The target was a bacterial protein containing a DUF4258 domain, and the binder was a nanobody, numbered here sequentially along its chain rather than by an antibody scheme.

Target sequence: MNDIVAIVKKIKNRQYEFSKHAVDQTISRDISVSEVEQAISDNAVIIEDYPNDKYGPSCLILGYTQNGRPLHIQCSYPSRWLIKIITLYQPNPELWLENRVRKSK

Starting nanobody: QVQLQESGGGLVQAGGSLRLSCVASGRSISNHNMVWFRQAPGKERKFVAAINSRGIDYAESVKGRFTISRDNAKNTVHLQMNSLKPEDTAVYYCHSSNPGRGEYYWGKGTQVTVSS

This is the structural model for those sequences.
Amino acid sequence: MNDIVAIVKKIKNRQYEFSKHAVDQTISRDISVSEVEQAISDNAVIIEDYPNDKYGPSCLILGYTQNGRPLHIQCSYPSRWLIKIITLYQPNPELWLENRVRKSK
Amino acid sequence: QVQLQESGGGLVQAGGSLRLSCVASGRSISNHNMVWFRQAPGKERKFVAAINSRGIDYAESVKGRFTISRDNAKNTVHLQMNSLKPEDTAVYYCHSSNPGRGEYYWGKGTQVTVSS
């Protein structure tokens, strides 16, 4: 099973919603809905898995906007009718190696 | 606690193949995010390939030539490297993470040298 393909398909079909926290983050971090849709595209990858997350089962997606901006997007598994966007941010290069793995600490 | 040991590196002619292994000890890595990185002299570590419970991904420069796989019975991740090029020359590092436990580990690396 390839969850990223299912997630991308649901995003393209607008089968998703934002948590209240994620809405606040789009505003405070200047990340548009269009950028989220660009990032969750055919080149998107799941880089971390959170089956026991306190906000429900979820995963972390790495994707790039059209202009090359890296985004980390935490969302529910595609088994939900609507994908829930839980949190999102641009990864800090001081904390992430190649936007993919956490640096120590 | 997990310890990672890479093996399978060496000197190979361009066009050749190598199979790297990353053997984990201490704890099962079956649910870990396992990633291969490589580091050429004077450069940062660069992403090569990843495997986790949700999928497999490759750097564009290695797609179609490299294959990542996992053998959970042996607690091992492999990187099959075909059609090797001189630009693949680097130290290859295995990385293991389990974000639910806050655990991140690096192997010590294995040298791959591709001669023209």

The site on the target centred on a strand running from V45 to Y50, with hydrophobic residues at one end and the acidic E48 and D49 toward the other. It also took in D3 in a helix, Y77 in a loop, and a loop near the C-terminus carrying L97, E98, R100, V101 and R102. The nanobody's CDRs initially met the strand, while framework residues such as F37, F47 and W106 lay against the C-terminal loop.

All structures were computed, and every statement about binding came from a prediction rather than a measurement. Each design was built from, and compared with, the best one so far, called the working design.

## Design 1: R54→Y

R54, in the binder's CDR2, formed salt bridges with target D3 and D49, hydrogen-bonded to Y77 and lay against I46. On this prediction, R54→Y would make binding much weaker. The tyrosine contacted target N2 and I46 and hydrogen-bonded to D49, and binder R45 reached target L97. However, the salt bridges disappeared, as did the hydrogen bond from binder S53 to D49. Losing a positive charge between acidic residues probably cost more than the ring returned in this setting, and the substitution was dropped.

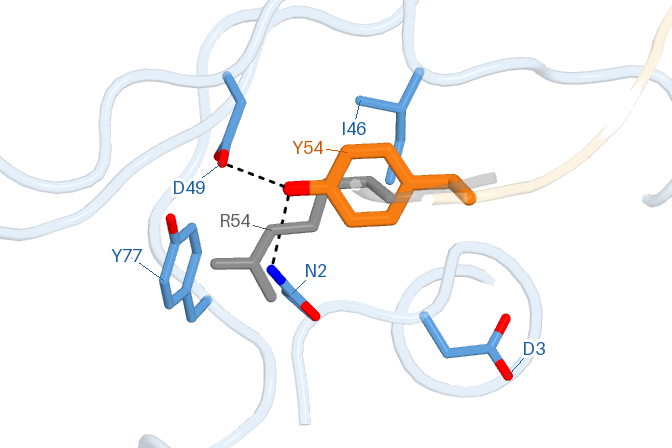
R54→Y beside target N2, D3, I46, D49 and Y77, with the old side chain in gray, the new one in orange and target residues in blue. In every panel, a dashed line is a polar contact in that particular model; only those that persist from model to model count as bonds in the text.

## Design 2: S53→A and R54→K

Both substitutions lay in CDR2, where S53 hydrogen-bonded to target D49 and R54 bridged D3 and D49. Their predicted joint effect was to leave binding about as it was. A53 only grazed D49, while K54 kept the salt bridge to D3 and the contacts with I46 and Y77. Retaining a long, positive side chain may have been enough here, though the individual effects could not be separated. Neither was kept.

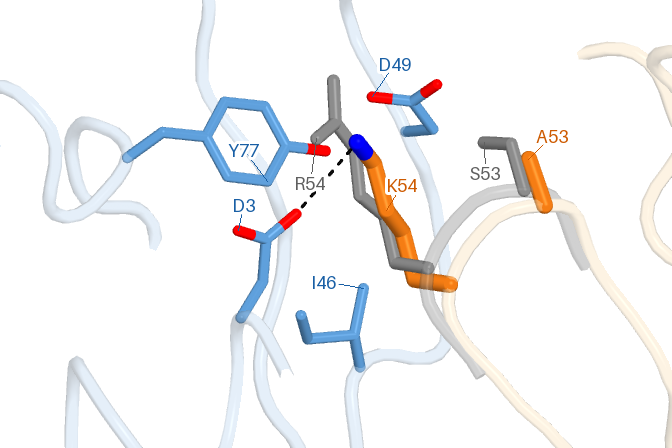
S53→A and R54→K with target D3, I46, D49 and Y77.

## Design 3: S53→V

This substitution removed the hydroxyl through which binder S53 bonded to target D49. The S53→V variant, modelled in complex with the target, was seemingly a stronger binder. Valine rested against D49 instead. An exposed hydrogen bond often gains little over bonding to water, so the added nonpolar contact may have been worth more. This became the working design.

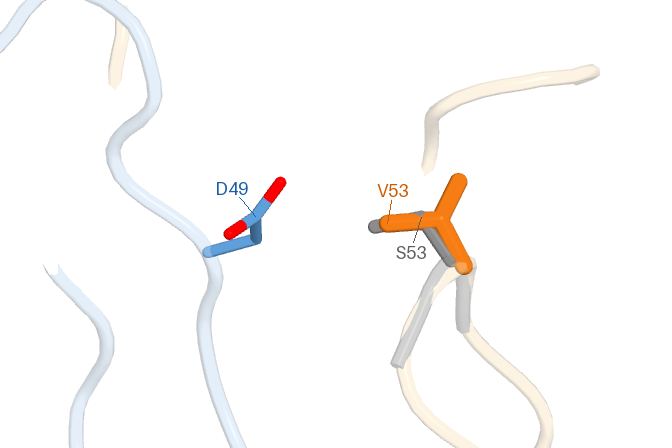
S53→V next to target D49.

## Design 4: N33→R

N33, in the binder's CDR1, hydrogen-bonded to the backbone of target I47. The model suggested that N33→R left affinity far lower than before. No reliable placement on the target emerged, so there were no new contacts to interpret. One possibility was that a long cation near target R100 could not be accommodated with the rest of the interface as it stood. The working design kept N33.

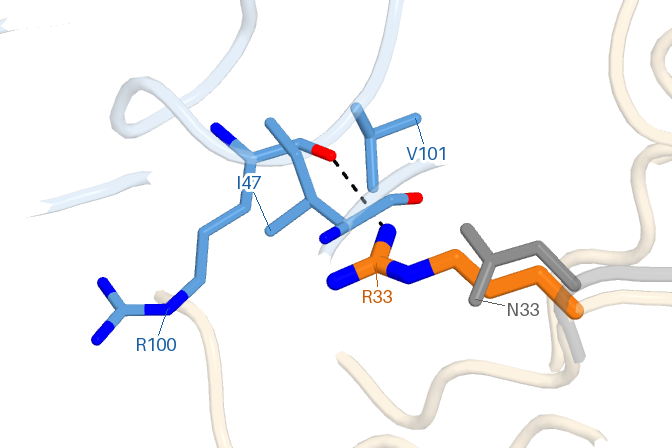
N33→R with target I47, R100 and V101.

## Design 5: I56→T

I56, in the binder's CDR2, had no consistent contact with the target. Predicted affinity following I56→T turned out lower. Threonine made no lasting contact either, so the interface did not explain the result. Isoleucine may have helped support the shape of CDR2, and it was retained.

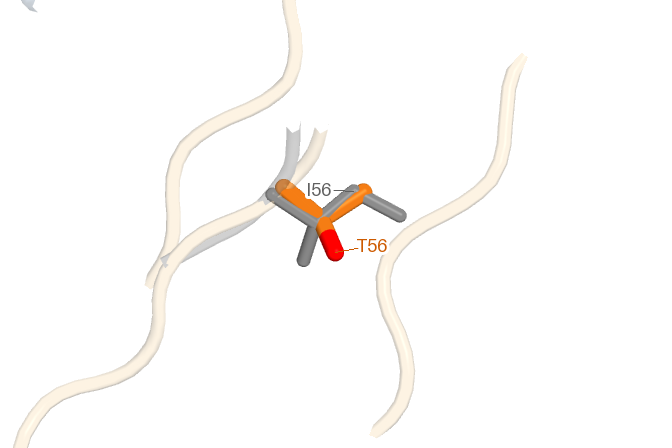
I56→T, with no target residue close enough to be drawn.

## Design 6: P99→A

P99, in the binder's CDR3, sat against target E48 and Y50. On this prediction, P99→A would make binding little different. Alanine touched the same residues, suggesting that a small side chain could stand in for the ring. Elsewhere, binder V53 and R54 lost their packing against target D49. The substitution was not adopted.

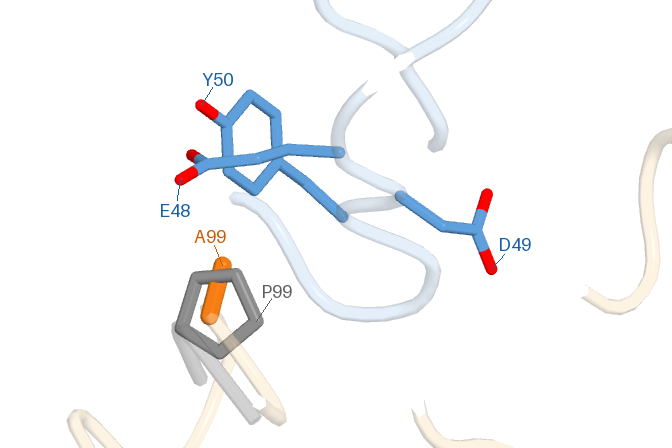
P99→A with target E48, D49 and Y50.

## Design 7: D57→E

D57, in the binder's CDR2, leaned on target V45 and formed a salt bridge with R100. What D57→E did to predicted binding was weaken it sharply. The model could not settle on a bound arrangement. Since glutamate preserved the charge, its extra methylene was the likely problem, perhaps carrying the carboxylate beyond the spot where it paired well with R100. D57 stayed.

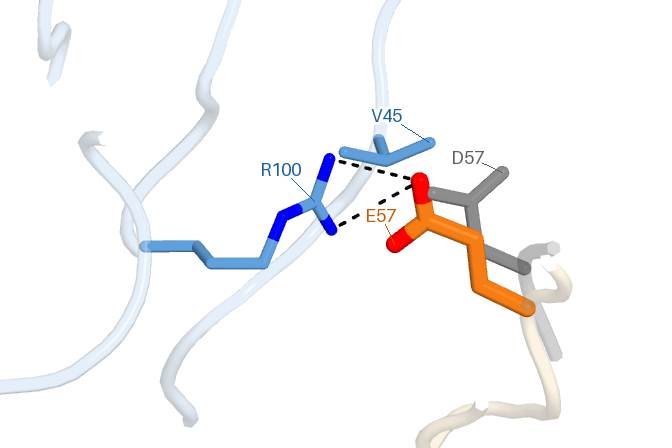
D57→E with target V45 and R100.

## Design 8: N33→R and R54→Y

Two earlier substitutions were combined on the working design carrying V53. Binder N33 had bonded to the backbone of target I47, and R54 had paired with D3 and D49 while contacting I46 and Y77. The double variant, modelled with the target, appeared to be a stronger binder.

R33 lay along target I47 and hydrogen-bonded to the backbone of R100, despite the nearby like charge. Y54 rested against target D3, I46 and D49, hydrogen-bonded to D49, and made a backbone hydrogen bond to N2. Binder R45 gained contact with target L97, while binder V35 and V53 lost their contacts with V101 and D49, respectively.

Each substitution had fared badly alone, although R54→Y had been tried before V53 was present. The redistributed contacts suggested a small shift in how the binder sat, which suited both new residues together. Both entered the working design.

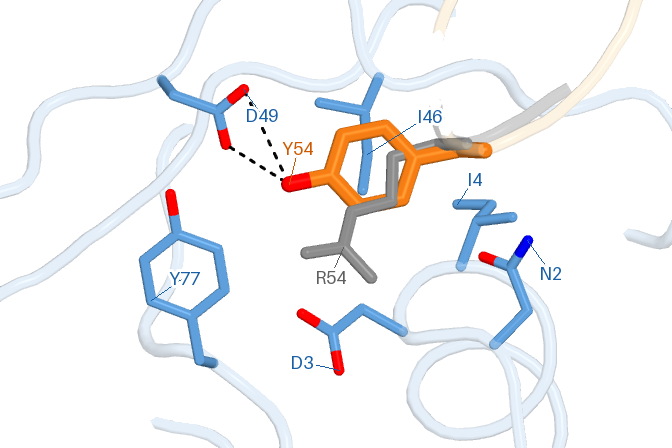
R54→Y with target N2, D3, I4, I46, D49 and Y77, the old binder laid onto the new pose.

## Design 9: R33→L

Binder R33 now reached across target I47 to the backbone of R100. The model suggested that R33→L left affinity far below that of the working design. The complex could not be placed with confidence. Leucine removed the like-charge pairing but could not donate a side-chain hydrogen bond, suggesting that arginine's reach and bonding outweighed any repulsion. R33 was kept.

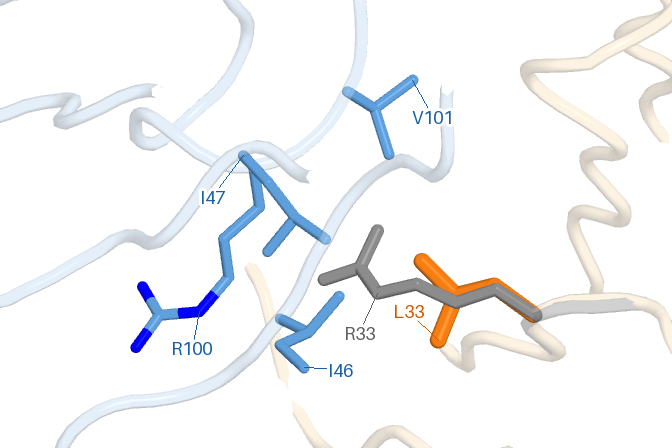
R33→L laid onto the earlier design's pose, with target I46, I47, R100 and V101.

## Design 10: Y104→N

Y104, in the binder's CDR3, lay against target K105 in the working design. Predicted affinity following Y104→N turned out much lower. Asparagine merely brushed target R102, and binder P99 moved from target E48 to P51. New hydrogen bonds, from binder Y54 to target Y77 and between the backbones of binder G100 and target D49, did not compensate. The ring probably offered a broad surface for the target's long basic side chains, and it was retained.

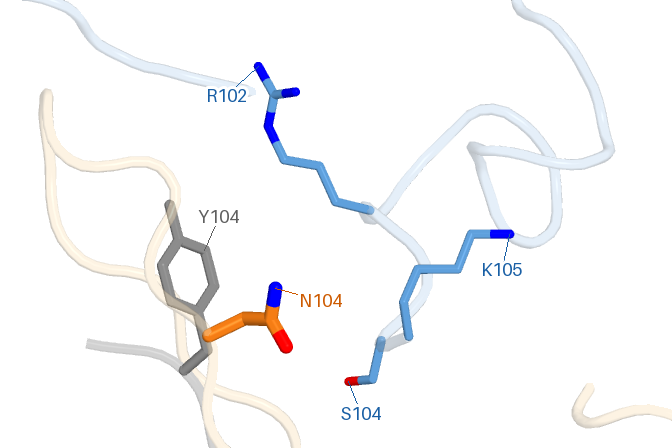
Y104→N with target R102, S104 and K105.

## Design 11: Y54→F

Binder Y54 contacted target D3, I46 and D49, with hydrogen bonds to D49 and, through the backbone, to N2. On this prediction, Y54→F would make binding much weaker. Phenylalanine preserved the ring contacts but lost the hydrogen bonds. As only the hydroxyl had been removed, its bond to D49 probably helped hold this part of CDR2 in place. Y54 stayed.

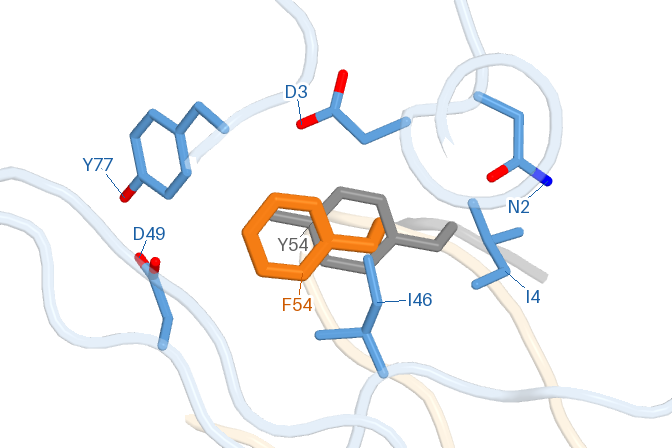
Y54→F with target N2, D3, I4, I46, D49 and Y77.

## Design 12: R33→Q and N52→F

Binder R33 contacted target I47 and the backbone of R100, while N52, in CDR2, hydrogen-bonded to the backbone of I46. What the pair did to predicted binding was weaken it greatly. No dependable complex was obtained. Glutamine may have been too short, and phenylalanine added bulk without a side-chain hydrogen bond, but the loss could not be assigned to either. Both were discarded.

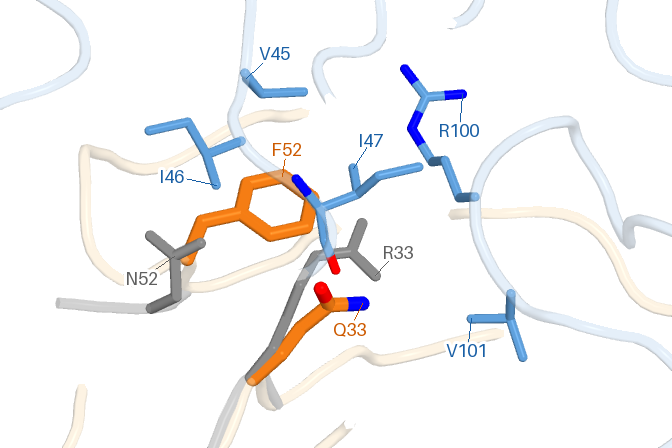
R33→Q and N52→F laid onto the earlier design's pose, with target V45, I46, I47, R100 and V101.

## Design 13: Y54→D

This substitution put a short acid in place of the binder ring that covered target I46 and bonded to D49. In the modelled complex, the Y54→D variant was seemingly a far weaker binder. Its position on the target remained uncertain. Aspartate probably both gave up the ring's packing and repelled target D3 and D49. The working design was unchanged.

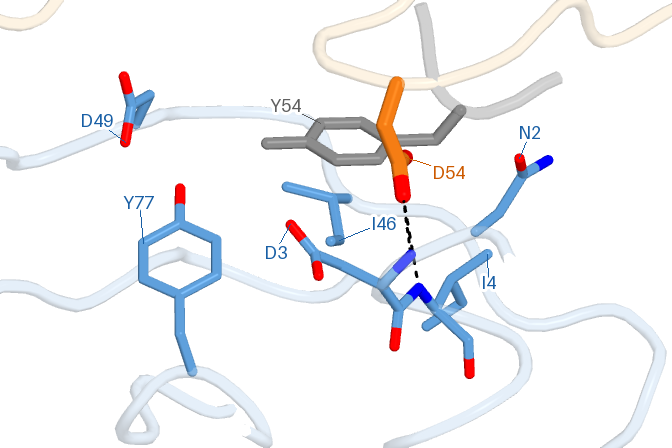
Y54→D with target N2, D3, I4, I46, D49 and Y77.

## Design 14: G100→T

G100, in the binder's CDR3, made only glancing contact with target D49 and P51. The model suggested that G100→T left affinity lower than before. Threonine touched them just as lightly, and binder R45 lost contact with target L97. The local contacts offered little explanation, though a branched residue may have restricted a backbone shape that glycine allowed. G100 was kept.

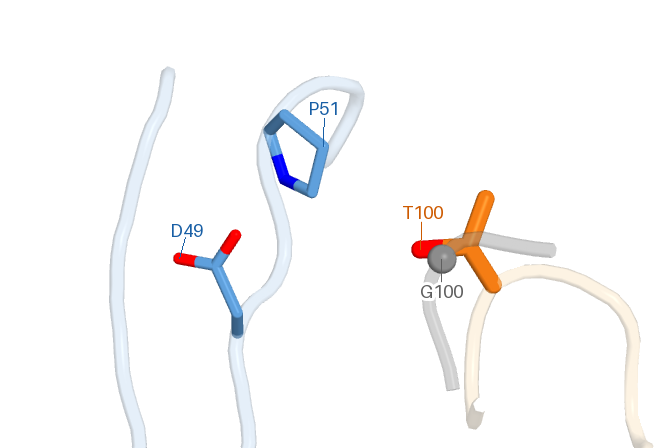
Binder G100→T near target D49 and P51.

## Design 15: R33→T

Here a short polar residue replaced the binder arginine spanning target I47 and the R100 backbone. Computed affinity following R33→T turned out far lower. Threonine scarcely reached I47 and made no bond to R100. Binder F47 also lost packing against target E98, although binder Y104 gained a hydrogen bond to R102. With Y54 present, position 33 seemed to need length as well as a hydrogen-bond donor, and R33 remained.

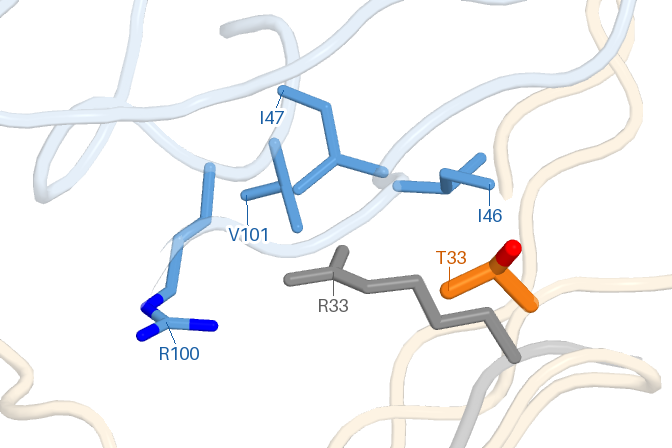
R33→T with target I46, I47, R100 and V101.

## Design 16: P99→R

In this working design, binder P99 rested against target E48. On this prediction, P99→R would make binding about the same. Arginine instead contacted target D49 and formed a salt bridge with it. Binder Y54 gained packing and a hydrogen bond with target Y77, and the backbones of binder G100 and target D49 bonded. Losing the E48 contact and immobilizing a flexible side chain may have offset these additions. The substitution was not carried forward.

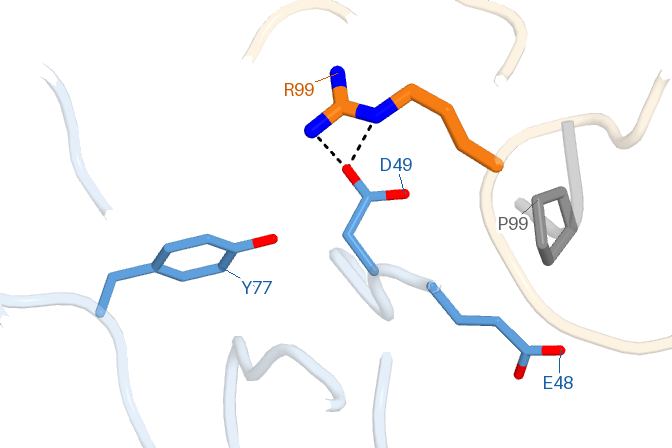
P99→R with target E48, D49 and Y77.

## Design 17: Y54→G

Glycine removed the whole binder side chain that lay among target D3, I46 and D49. The predicted effect of Y54→G was to weaken binding severely. The model found no convincing way to seat the binder. This fitted the view that position 54 needed a large side chain able to cover I46 and bond to a neighbouring acid. Y54 was retained.

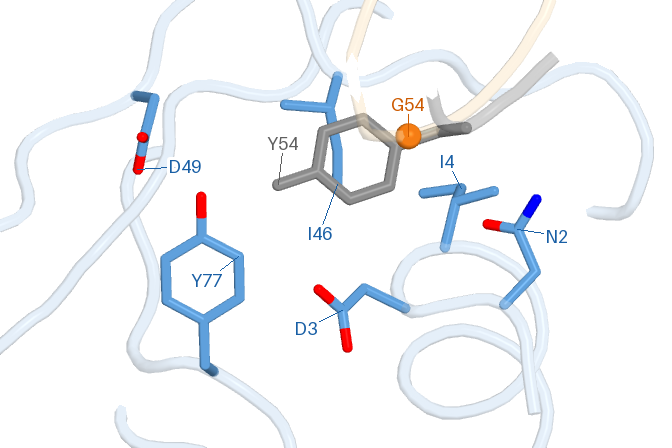
Y54→G with target N2, D3, I4, I46, D49 and Y77.

## Design 18: P99→A

The substitution from design 6 was repeated with R33 and Y54 present and binder P99 touching target E48. Modelled with the target, this P99→A variant was seemingly a stronger binder. Alanine contacted both E48 and Y50, and the backbone of binder G100 hydrogen-bonded to that of target D49. That bond had also appeared in designs 10 and 16 without a predicted gain, so the benefit probably came from combining it with close packing in this pose. A99 joined the working design.

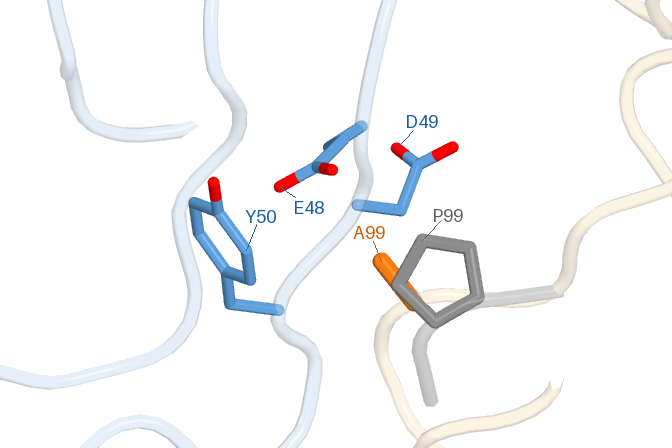
P99→A with target E48, D49 and Y50.

## Design 19: D57→S

Binder D57 still contacted target V45 and paired with R100. The model suggested that D57→S left affinity much lower than before. Serine hardly touched V45, and the salt bridge was gone. Binder Y54 lost packing against target N2 but bonded to Y77, while binder Y104 traded contact with K105 for a hydrogen bond to R102. Together with design 7, this suggested that both aspartate's charge and its length mattered. D57 stayed.

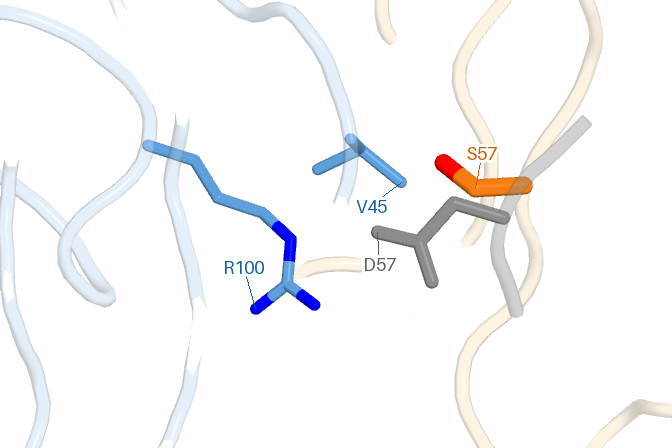
D57→S with target V45 and R100.

## The resulting nanobody

Design 18 was the best overall, carrying N33→R, S53→V, R54→Y and P99→A. It was predicted to bind far more strongly than the starting nanobody, and its interface was modelled with confidence.

Final sequence: QVQLQESGGGLVQAGGSLRLSCVASGRSISNHRMVWFRQAPGKERKFVAAINVYGIDYAESVKGRFTISRDNAKNTVHLQMNSLKPEDTAVYYCHSSNAGRGEYYWGKGTQVTVSS

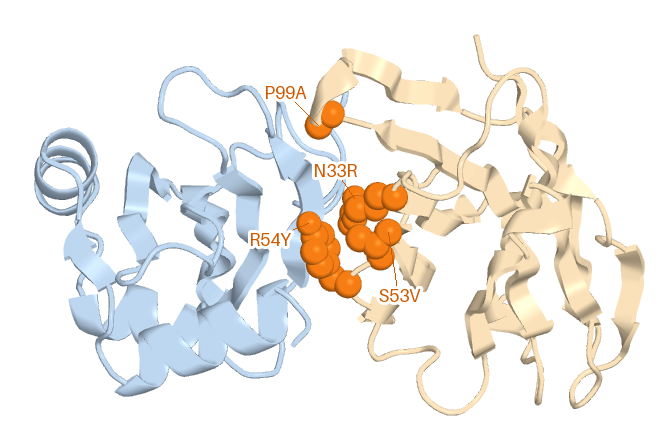
The whole final complex, with the target in pale blue, the binder in pale orange and side chains that differ from the start as orange spheres.

## What the predictions favored

The predictions favored R33 and Y54 as a pair on the binder: arginine reaching over target I47 to the R100 backbone, and tyrosine covering I46 while bonding to D49. Either one introduced without the other was strongly disfavored. Position 57 called for a short acid, aspartate, facing target R100. Valine at 53 helped when introduced, although its direct contact later disappeared.

In CDR3, they favored a small residue at 99 against target E48 and Y50 once R33 and Y54 were in place, glycine at 100 beside the D49 backbone, and an aromatic ring at 104 against R102 and K105. Binder N52 bonded to the target's I46 backbone, and binder F37, R45, F47, H95 and W106 covered the loop from L97 to V101, though none of these was varied alone.

The changes to avoid were shortening R33, removing the hydroxyl or ring of Y54, placing an acid at 54, lengthening or neutralizing D57, shrinking Y104, and putting threonine at 56 or 100. Added hydrogen bonds or salt bridges did not reliably improve predicted binding, and substitutions were worth retesting after other parts of the interface had changed.